# Mutating an antibody against a family 2 glycosyltransferase

The target is a glycosyltransferase family 2 protein from Enterobacterales, possibly just one domain of it. Its site spans the N-terminal stretch, nearby loops and strands, and a helix end. The binder is an antibody Fv, numbered sequentially along each chain.

Target: MDELKYPLVSIIMPAYNSQYTIKDTIQSVLKQTYPNWELLITDDLSSDSTPKIIKKFAAQDPRIKLYSNPLNSGASVSRNNSLKNANGEFIA

Starting design: VH: EVKLQESGPGLVAPSQSLSITCTVSGFSLTSYAVNWVRQPPGKGLEWLGMIWWDGDTYYNSALKSRLSISKDNSKSQVFLKMNSLQTDDTARYYCARTAEPKIPIDMLYWGQGTSVTVSS VL: DIELTQSPASLAVSLGQRATISCRASKSSPFTGGLLVFWYQQKPGQPPKLLIYLVSFQVSGVPDRFWGSGSGTDFTLNIHPVEEEDAATYYCQHRHGYIVTFGAGTKLEIK

In silico complex, binder last:
Amino acid sequence: MDELKYPLVSIIMPAYNSQYTIKDTIQSVLKQTYPNWELLITDDLSSDSTPKIIKKFAAQDPRIKLYSNPLNSGASVSRNNSLKNANGEFIA
Amino acid sequence: EVKLQESGPGLVAPSQSLSITCTVSGFSLTSYAVNWVRQPPGKGLEWLGMIWWDGDTYYNSALKSRLSISKDNSKSQVFLKMNSLQTDDTARYYCARTAEPKIPIDMLYWGQGTSVTVSS
Amino acid sequence: DIELTQSPASLAVSLGQRATISCRASKSSPFTGGLLVFWYQQKPGQPPKLLIYLVSFQVSGVPDRFWGSGSGTDFTLNIHPVEEEDAATYYCQHRHGYIVTFGAGTKLEIK
């Protein structure tokens, strides 16, 4: 039964050395008119402030989740790590 | 069908401990968070805490020193323990489940609550 | 911790008119805008019923005459037109991270 009218969507996002853009990218998700989502971000061992910025968002909105690769592994591995943790009926 | 049902002692003496069990059915405690909320007679709702699907617990900071929330996933039970009861802990105690798996879209399914009176 | 100030404490509205209930948070979420806001209806002898989730989205089966709005620190629940069955107490609720806070409630009466 869909009591919320909107199936859960898992948004998969790789991140690497994006300190100047990641805030705007996350805010664009927060501004979506579709309400029922989770944002799964895998940081590919960034050397800049990228994971720190993501952690601030995740602390305030638990729909935003941060995962980390142990070694820099590229976008495909980061997307796969986010996919492993997805709970939505749809992936975007 | 999602159901939550609270079971508690009814009457408790001051300074004693409260134990309430929330028995759930129609969903897995490994997939959803459960909140505890109380309501004194004629007053508003007060959030007590939450047990997350992974077992992590979070508490109302004003009550944290007296609260313990735990669960048994295999028995489909969530437990609330509150120590050092006083008369102003008299309330109806509810458990309530989040709407979605593993994200905190609050609080779609509620039990009917159990009344607890703290009196000598 | 975030405090929620809900106003008015009680409200009497004629059938067919608009009821507006306000909820103000003591802090904003500078990154997220505080969008984890929920509204509940409670009638005597019943548990609370979730009406509105995430500021403005109705739970299935909730009539369109209930609608929420707001951003930052200021949120409202509107009921228009008010019907007799809407007599109840209404609570706003905010989630900041893993911590939940309820407003004190607004009792709506039909005059």

All structures and binding effects here are computed, and none has been tested experimentally.

## Heavy-chain I to L at position 105

In CDR-H3, I105 rests against target L4. Can leucine be regarded as beneficial for engaging the target?

No, it is predicted to be inconsequential, and isoleucine stays. Leucine meets target P62 and R63 instead, while light-chain S60 loses contacts with target D2 and E3. Either hydrophobic shape seems acceptable.

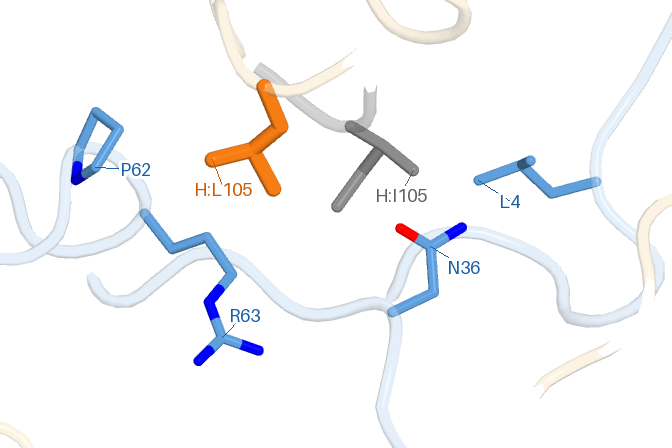
Heavy-chain I to L at position 105 near target L4, P62 and R63, with the old side chain gray, the new one orange and target residues blue. Throughout, dashed lines are the polar contacts of just the one model drawn; some don't hold up in repeat predictions, and the text doesn't count them.

## Light-chain F to N at position 31 and L to Y at position 54

F31 in CDR-L1 lies against target K56, F57 and Q60; L54 in CDR-L2 touches target P35. Which binds more tightly in the models, this variant or the best design so far?

Neither; they look equivalent, and the pair is dropped. Asparagine gives up target K56 but hydrogen-bonds to Q60, and tyrosine adds target N36 and R63. Light-chain S60 again loses contacts, so gains and losses may cancel.

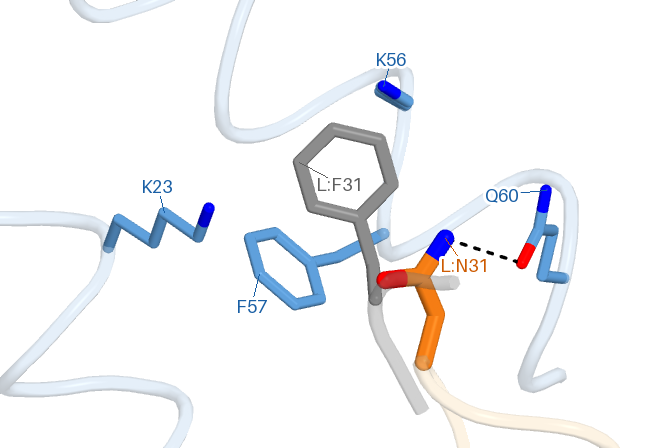
Light-chain F to N at position 31, with target K56, F57 and Q60.

## Light-chain L to P at position 36 and S to P at position 60

L36 contacts target D61 and R63, while S60 hydrogen-bonds to the backbone of target D2 and E3. Do two prolines improve recognition?

No, predicted recognition worsens, and both are discarded. The variant cannot be placed reliably on the target. Proline restricts the backbone and lacks an amide hydrogen, which could disrupt the pairing with target E3, though either mutation may be responsible.

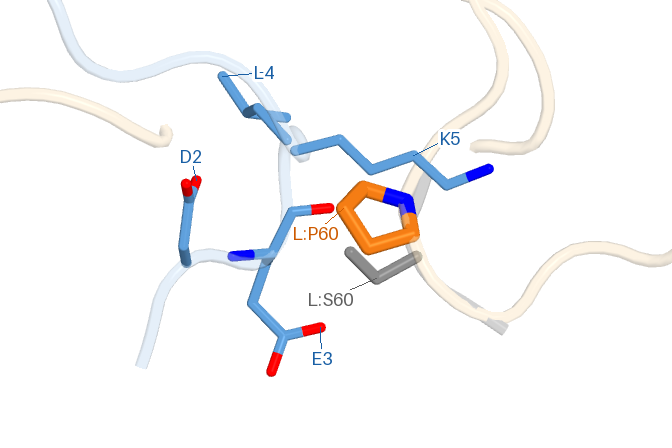
Light-chain S to P at position 60, overlaid on the earlier pose beside target D2 and E3.

## Heavy-chain I to L at position 103

I103 in CDR-H3 sits against target L8. How would you describe the impact of leucine on binding?

Negative, the prediction suggests, so isoleucine remains. No dependable binding arrangement emerges. The two residues are equal in size, so isoleucine's branching near the backbone may matter for fit or loop shape.

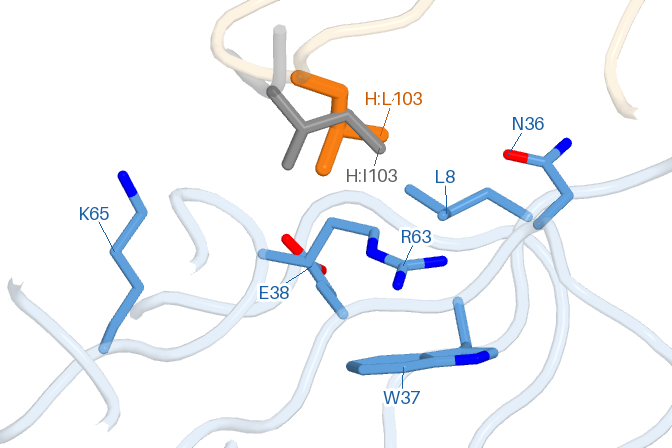
Heavy-chain I to L at position 103, with target L8, E38 and K65.

## Light-chain Y to I at position 53 and S to Y at position 60

Framework Y53 touches target L4 and P35, and S60 holds the target's N-terminal backbone. In which direction does this pair push binding?

Downward, as modelled, and neither is kept. The variant's position on the target is uncertain. Losing a broad ring or crowding a snug serine site could each explain the decline.

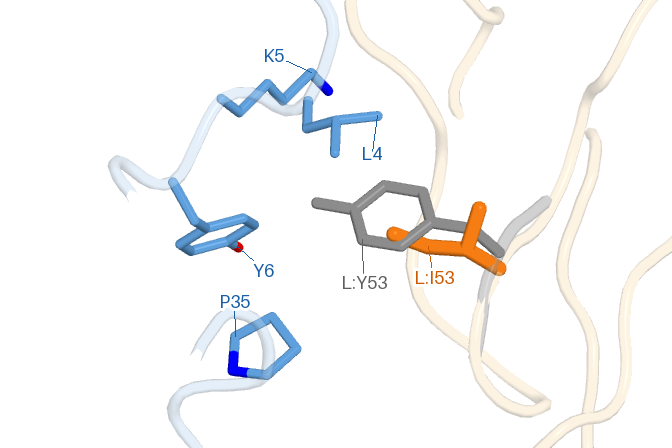
Light-chain Y to I at position 53, overlaid on the earlier pose near target L4 and P35.

## Light-chain L to W at position 54

L54 leans on target P35. Can tryptophan be regarded as beneficial here?

No, it is predicted to be detrimental, and leucine stays. The model finds no convincing placement, perhaps because the double ring is too bulky.

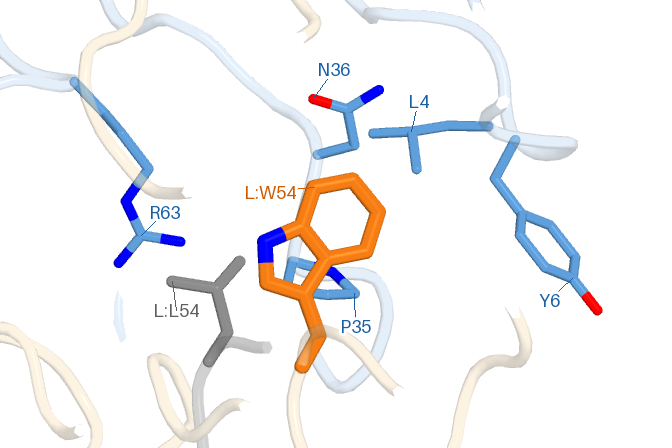
Light-chain L to W at position 54, with target P35, N36 and R63.

## Heavy-chain E to Q at position 100 and light-chain F to L at position 57

Heavy-chain E100 touches target L4 and hydrogen-bonds to N36; light-chain F57 covers target Y6 and P35. Which should bind more tightly, this variant or the best design so far?

The variant, by prediction, and both mutations carry forward. Glutamine keeps the hydrogen bond and target L4 while adding L8. Leucine retains both partners, and light-chain L54 now reaches target N36. Removing a charge beside hydrophobic residues plausibly helps, but neither mutation is tested alone.

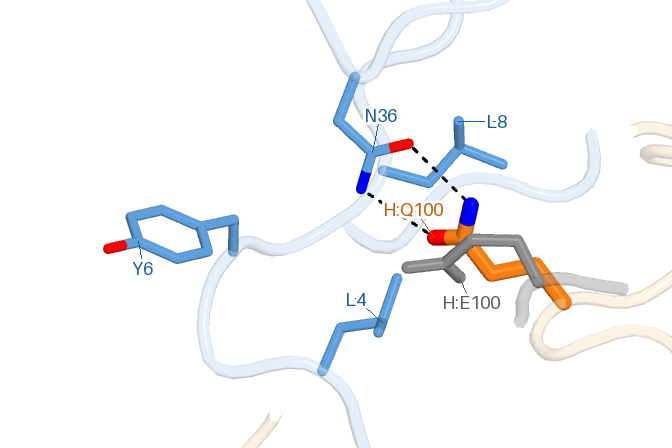
Heavy-chain E to Q at position 100, with target L4, L8 and N36.

## Light-chain H to Y at position 96

H96 in CDR-L3 hydrogen-bonds to target Q60. Does tyrosine improve recognition?

No; predicted recognition is unaffected, so histidine stays. Tyrosine only grazes target Q60, suggesting that the hydrogen bond contributes little.

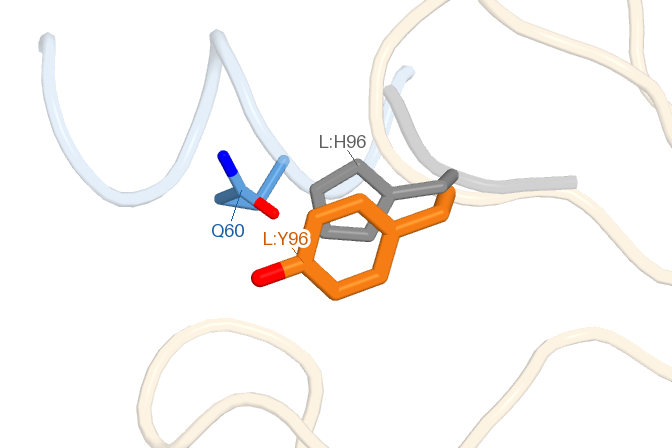
Light-chain H to Y at position 96, with target Q60.

## Light-chain L to I at position 57 and V to K at position 59

L57 contacts target Y6 and P35, while V59 brushes target L4. What impact does this pair have on binding?

Most likely negative, according to the model, and it is set aside. Isoleucine adds target N36, lysine skims target E3, and light-chain Q58 gains a backbone hydrogen bond with target K5. These contacts do not explain the decline.

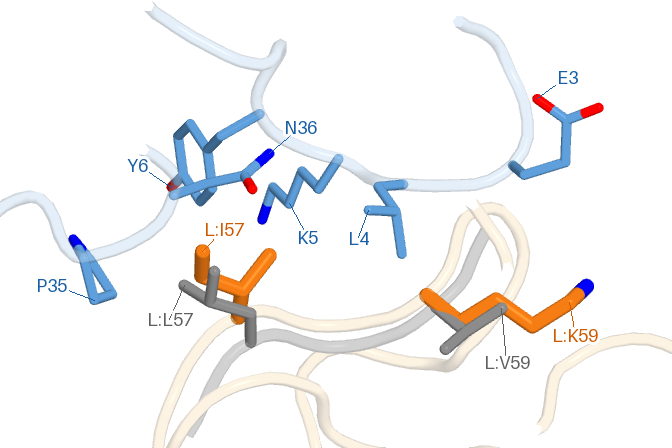
Light-chain L to I at position 57 and V to K at position 59, with target E3, Y6, P35 and N36.

## Heavy-chain I to L at position 105 and light-chain G to D at position 33

Heavy-chain I105 now rests on target P62; light-chain G33 in CDR-L1 has no consistent partner. Which way do these mutations push binding?

Nowhere; the prediction stays put, and neither is adopted. Leucine adds target R63, while aspartate finds no stable contact, which may be why its charge brings no evident gain.

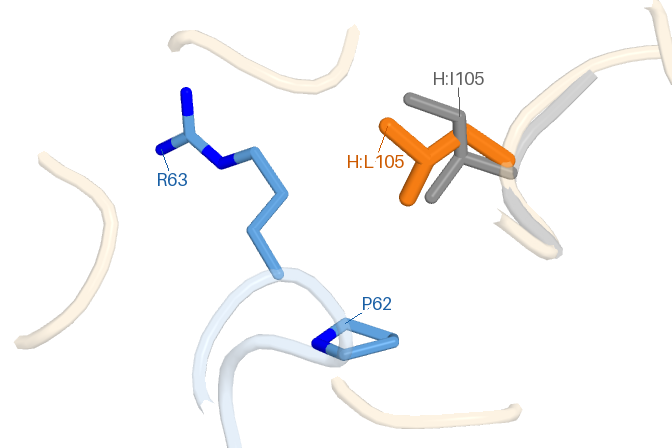
Heavy-chain I to L at position 105, with target P62 and R63.

## Light-chain L to K at position 35 and H to Y at position 96

L35 lightly brushes target L30 and P35, and H96 hydrogen-bonds to target Q60. Can this pair be regarded as beneficial?

Yes, it is predicted to be, and both mutations join the best design so far. Lysine hydrogen-bonds to the backbone of target Q32, and light-chain L36 gains target D61. Tyrosine again only grazes target Q60, and light-chain G97 loses its backbone bond there. Since tyrosine alone made no difference, lysine probably drives the gain, its amine suiting a backbone carbonyl.

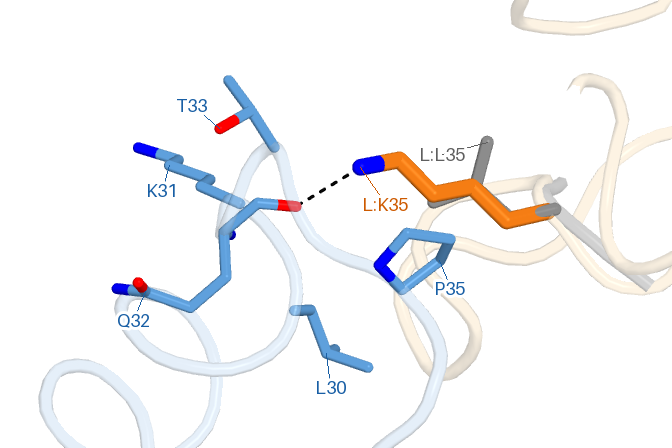
Light-chain L to K at position 35, with target L30, Q32, T33 and P35.

## Heavy-chain Q to R at position 100 and light-chain Y to R at position 96

Heavy-chain Q100 touches target L4 and L8 and hydrogen-bonds to N36; light-chain Y96 skims target Q60. Which is expected to bind more tightly, this variant or the best design so far?

The best design so far, which stands. Heavy-chain R100 keeps only target L8, and light-chain R96 remains marginal. Despite new CDR-L1 contacts, losing target L4 and N36 may be costly, although the two mutations are not separated.

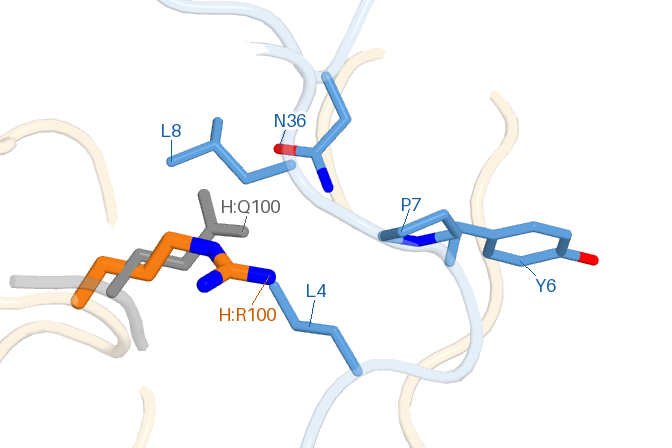
Heavy-chain Q to R at position 100, with target L4, L8 and N36.

## Light-chain L to Y at position 54

L54 now contacts target P35 and N36. Does tyrosine on its own improve recognition?

No, predicted recognition worsens sharply, and leucine is retained. Tyrosine adds target R63 and some contacts form elsewhere, but heavy-chain Q100, heavy-chain I105 and light-chain L36 lose target L8, P62 and D61, respectively. The ring may shift the whole fit. Its earlier, neutral showing alongside light-chain N31 suggests that the cost depends on context.

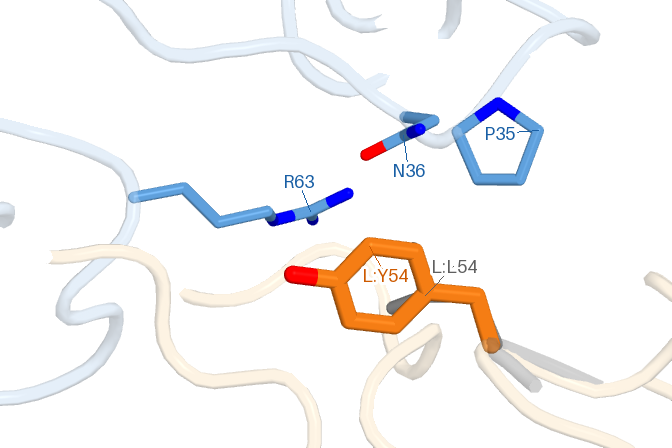
Light-chain L to Y at position 54, with target P35, N36 and R63.

## Light-chain R to I at position 95

R95 in CDR-L3 lies against target P62. How would you describe the impact of isoleucine on binding?

Strongly negative in the prediction, so arginine stays. Isoleucine loses target P62 and makes only glancing contact with T33. Arginine's reach, or its support of neighboring loops, may be what counts.

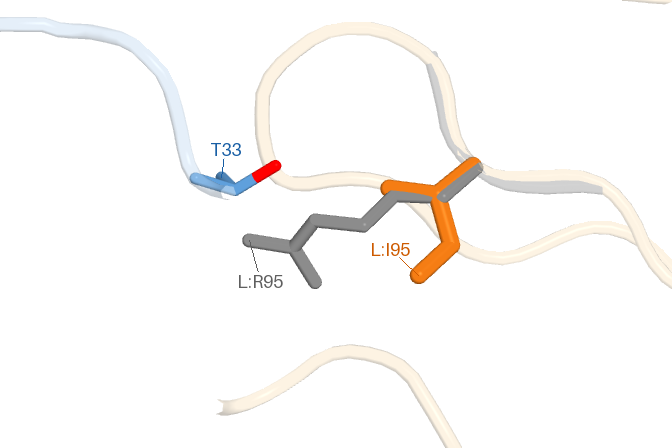
Light-chain R to I at position 95 near target T33, with the earlier binder overlaid on the new pose.

## Light-chain G to D at position 33

G33 now just brushes target L30. In which direction does aspartate alone push binding?

Upward, as computed, and it is kept. Aspartate contacts target L30 and forms a salt bridge with R63, apparently outweighing the like charge of nearby D61. Light-chain S29 and T32 gain hydrogen bonds to target Q60 and D61, respectively, though T32 leaves Q60. Aspartate found no steady partner earlier, so the intervening light-chain K35 may help position the loop.

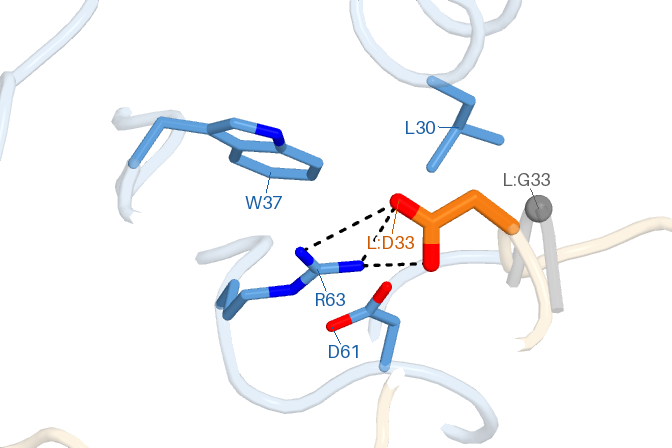
Light-chain G to D at position 33, with target L30, D61 and R63.

## The resulting design

The overall best carries heavy-chain Q100 and light-chain D33, K35, L57 and Y96. Its predicted binding is far better than the starting design's, with a confidently modelled interface.

Final design: VH: EVKLQESGPGLVAPSQSLSITCTVSGFSLTSYAVNWVRQPPGKGLEWLGMIWWDGDTYYNSALKSRLSISKDNSKSQVFLKMNSLQTDDTARYYCARTAQPKIPIDMLYWGQGTSVTVSS VL: DIELTQSPASLAVSLGQRATISCRASKSSPFTDGKLVFWYQQKPGQPPKLLIYLVSLQVSGVPDRFWGSGSGTDFTLNIHPVEEEDAATYYCQHRYGYIVTFGAGTKLEIK

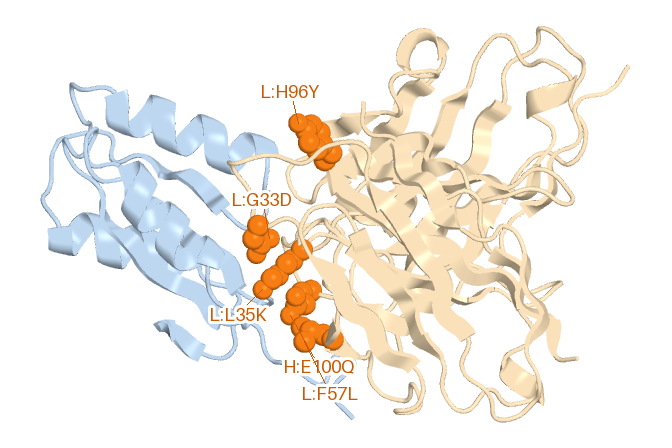
The final complex, with the target pale blue, the binder pale orange and mutated side chains as orange spheres.

## What this target wants

The predictions favor close hydrophobic contact with target L4, L8, P35 and P62. In the heavy chain, that means isoleucine at 103, either isoleucine or leucine at 105, and probably a neutral amide at 100 that also hydrogen-bonds to target N36. In the light chain, they favor leucine at 54, probably at 57 too, and arginine's long side chain at 95.

They also favor well-placed light-chain charges: lysine at 35 for the target backbone around Q32 and, with that in place, aspartate at 33 for target R63. Light-chain 96 accepts histidine or tyrosine.

Avoid large rings at light-chain 54 and isoleucine at light-chain 95. On weaker evidence from paired mutations, preserve light-chain L36, Y53, V59 and S60, and avoid arginine at heavy-chain 100.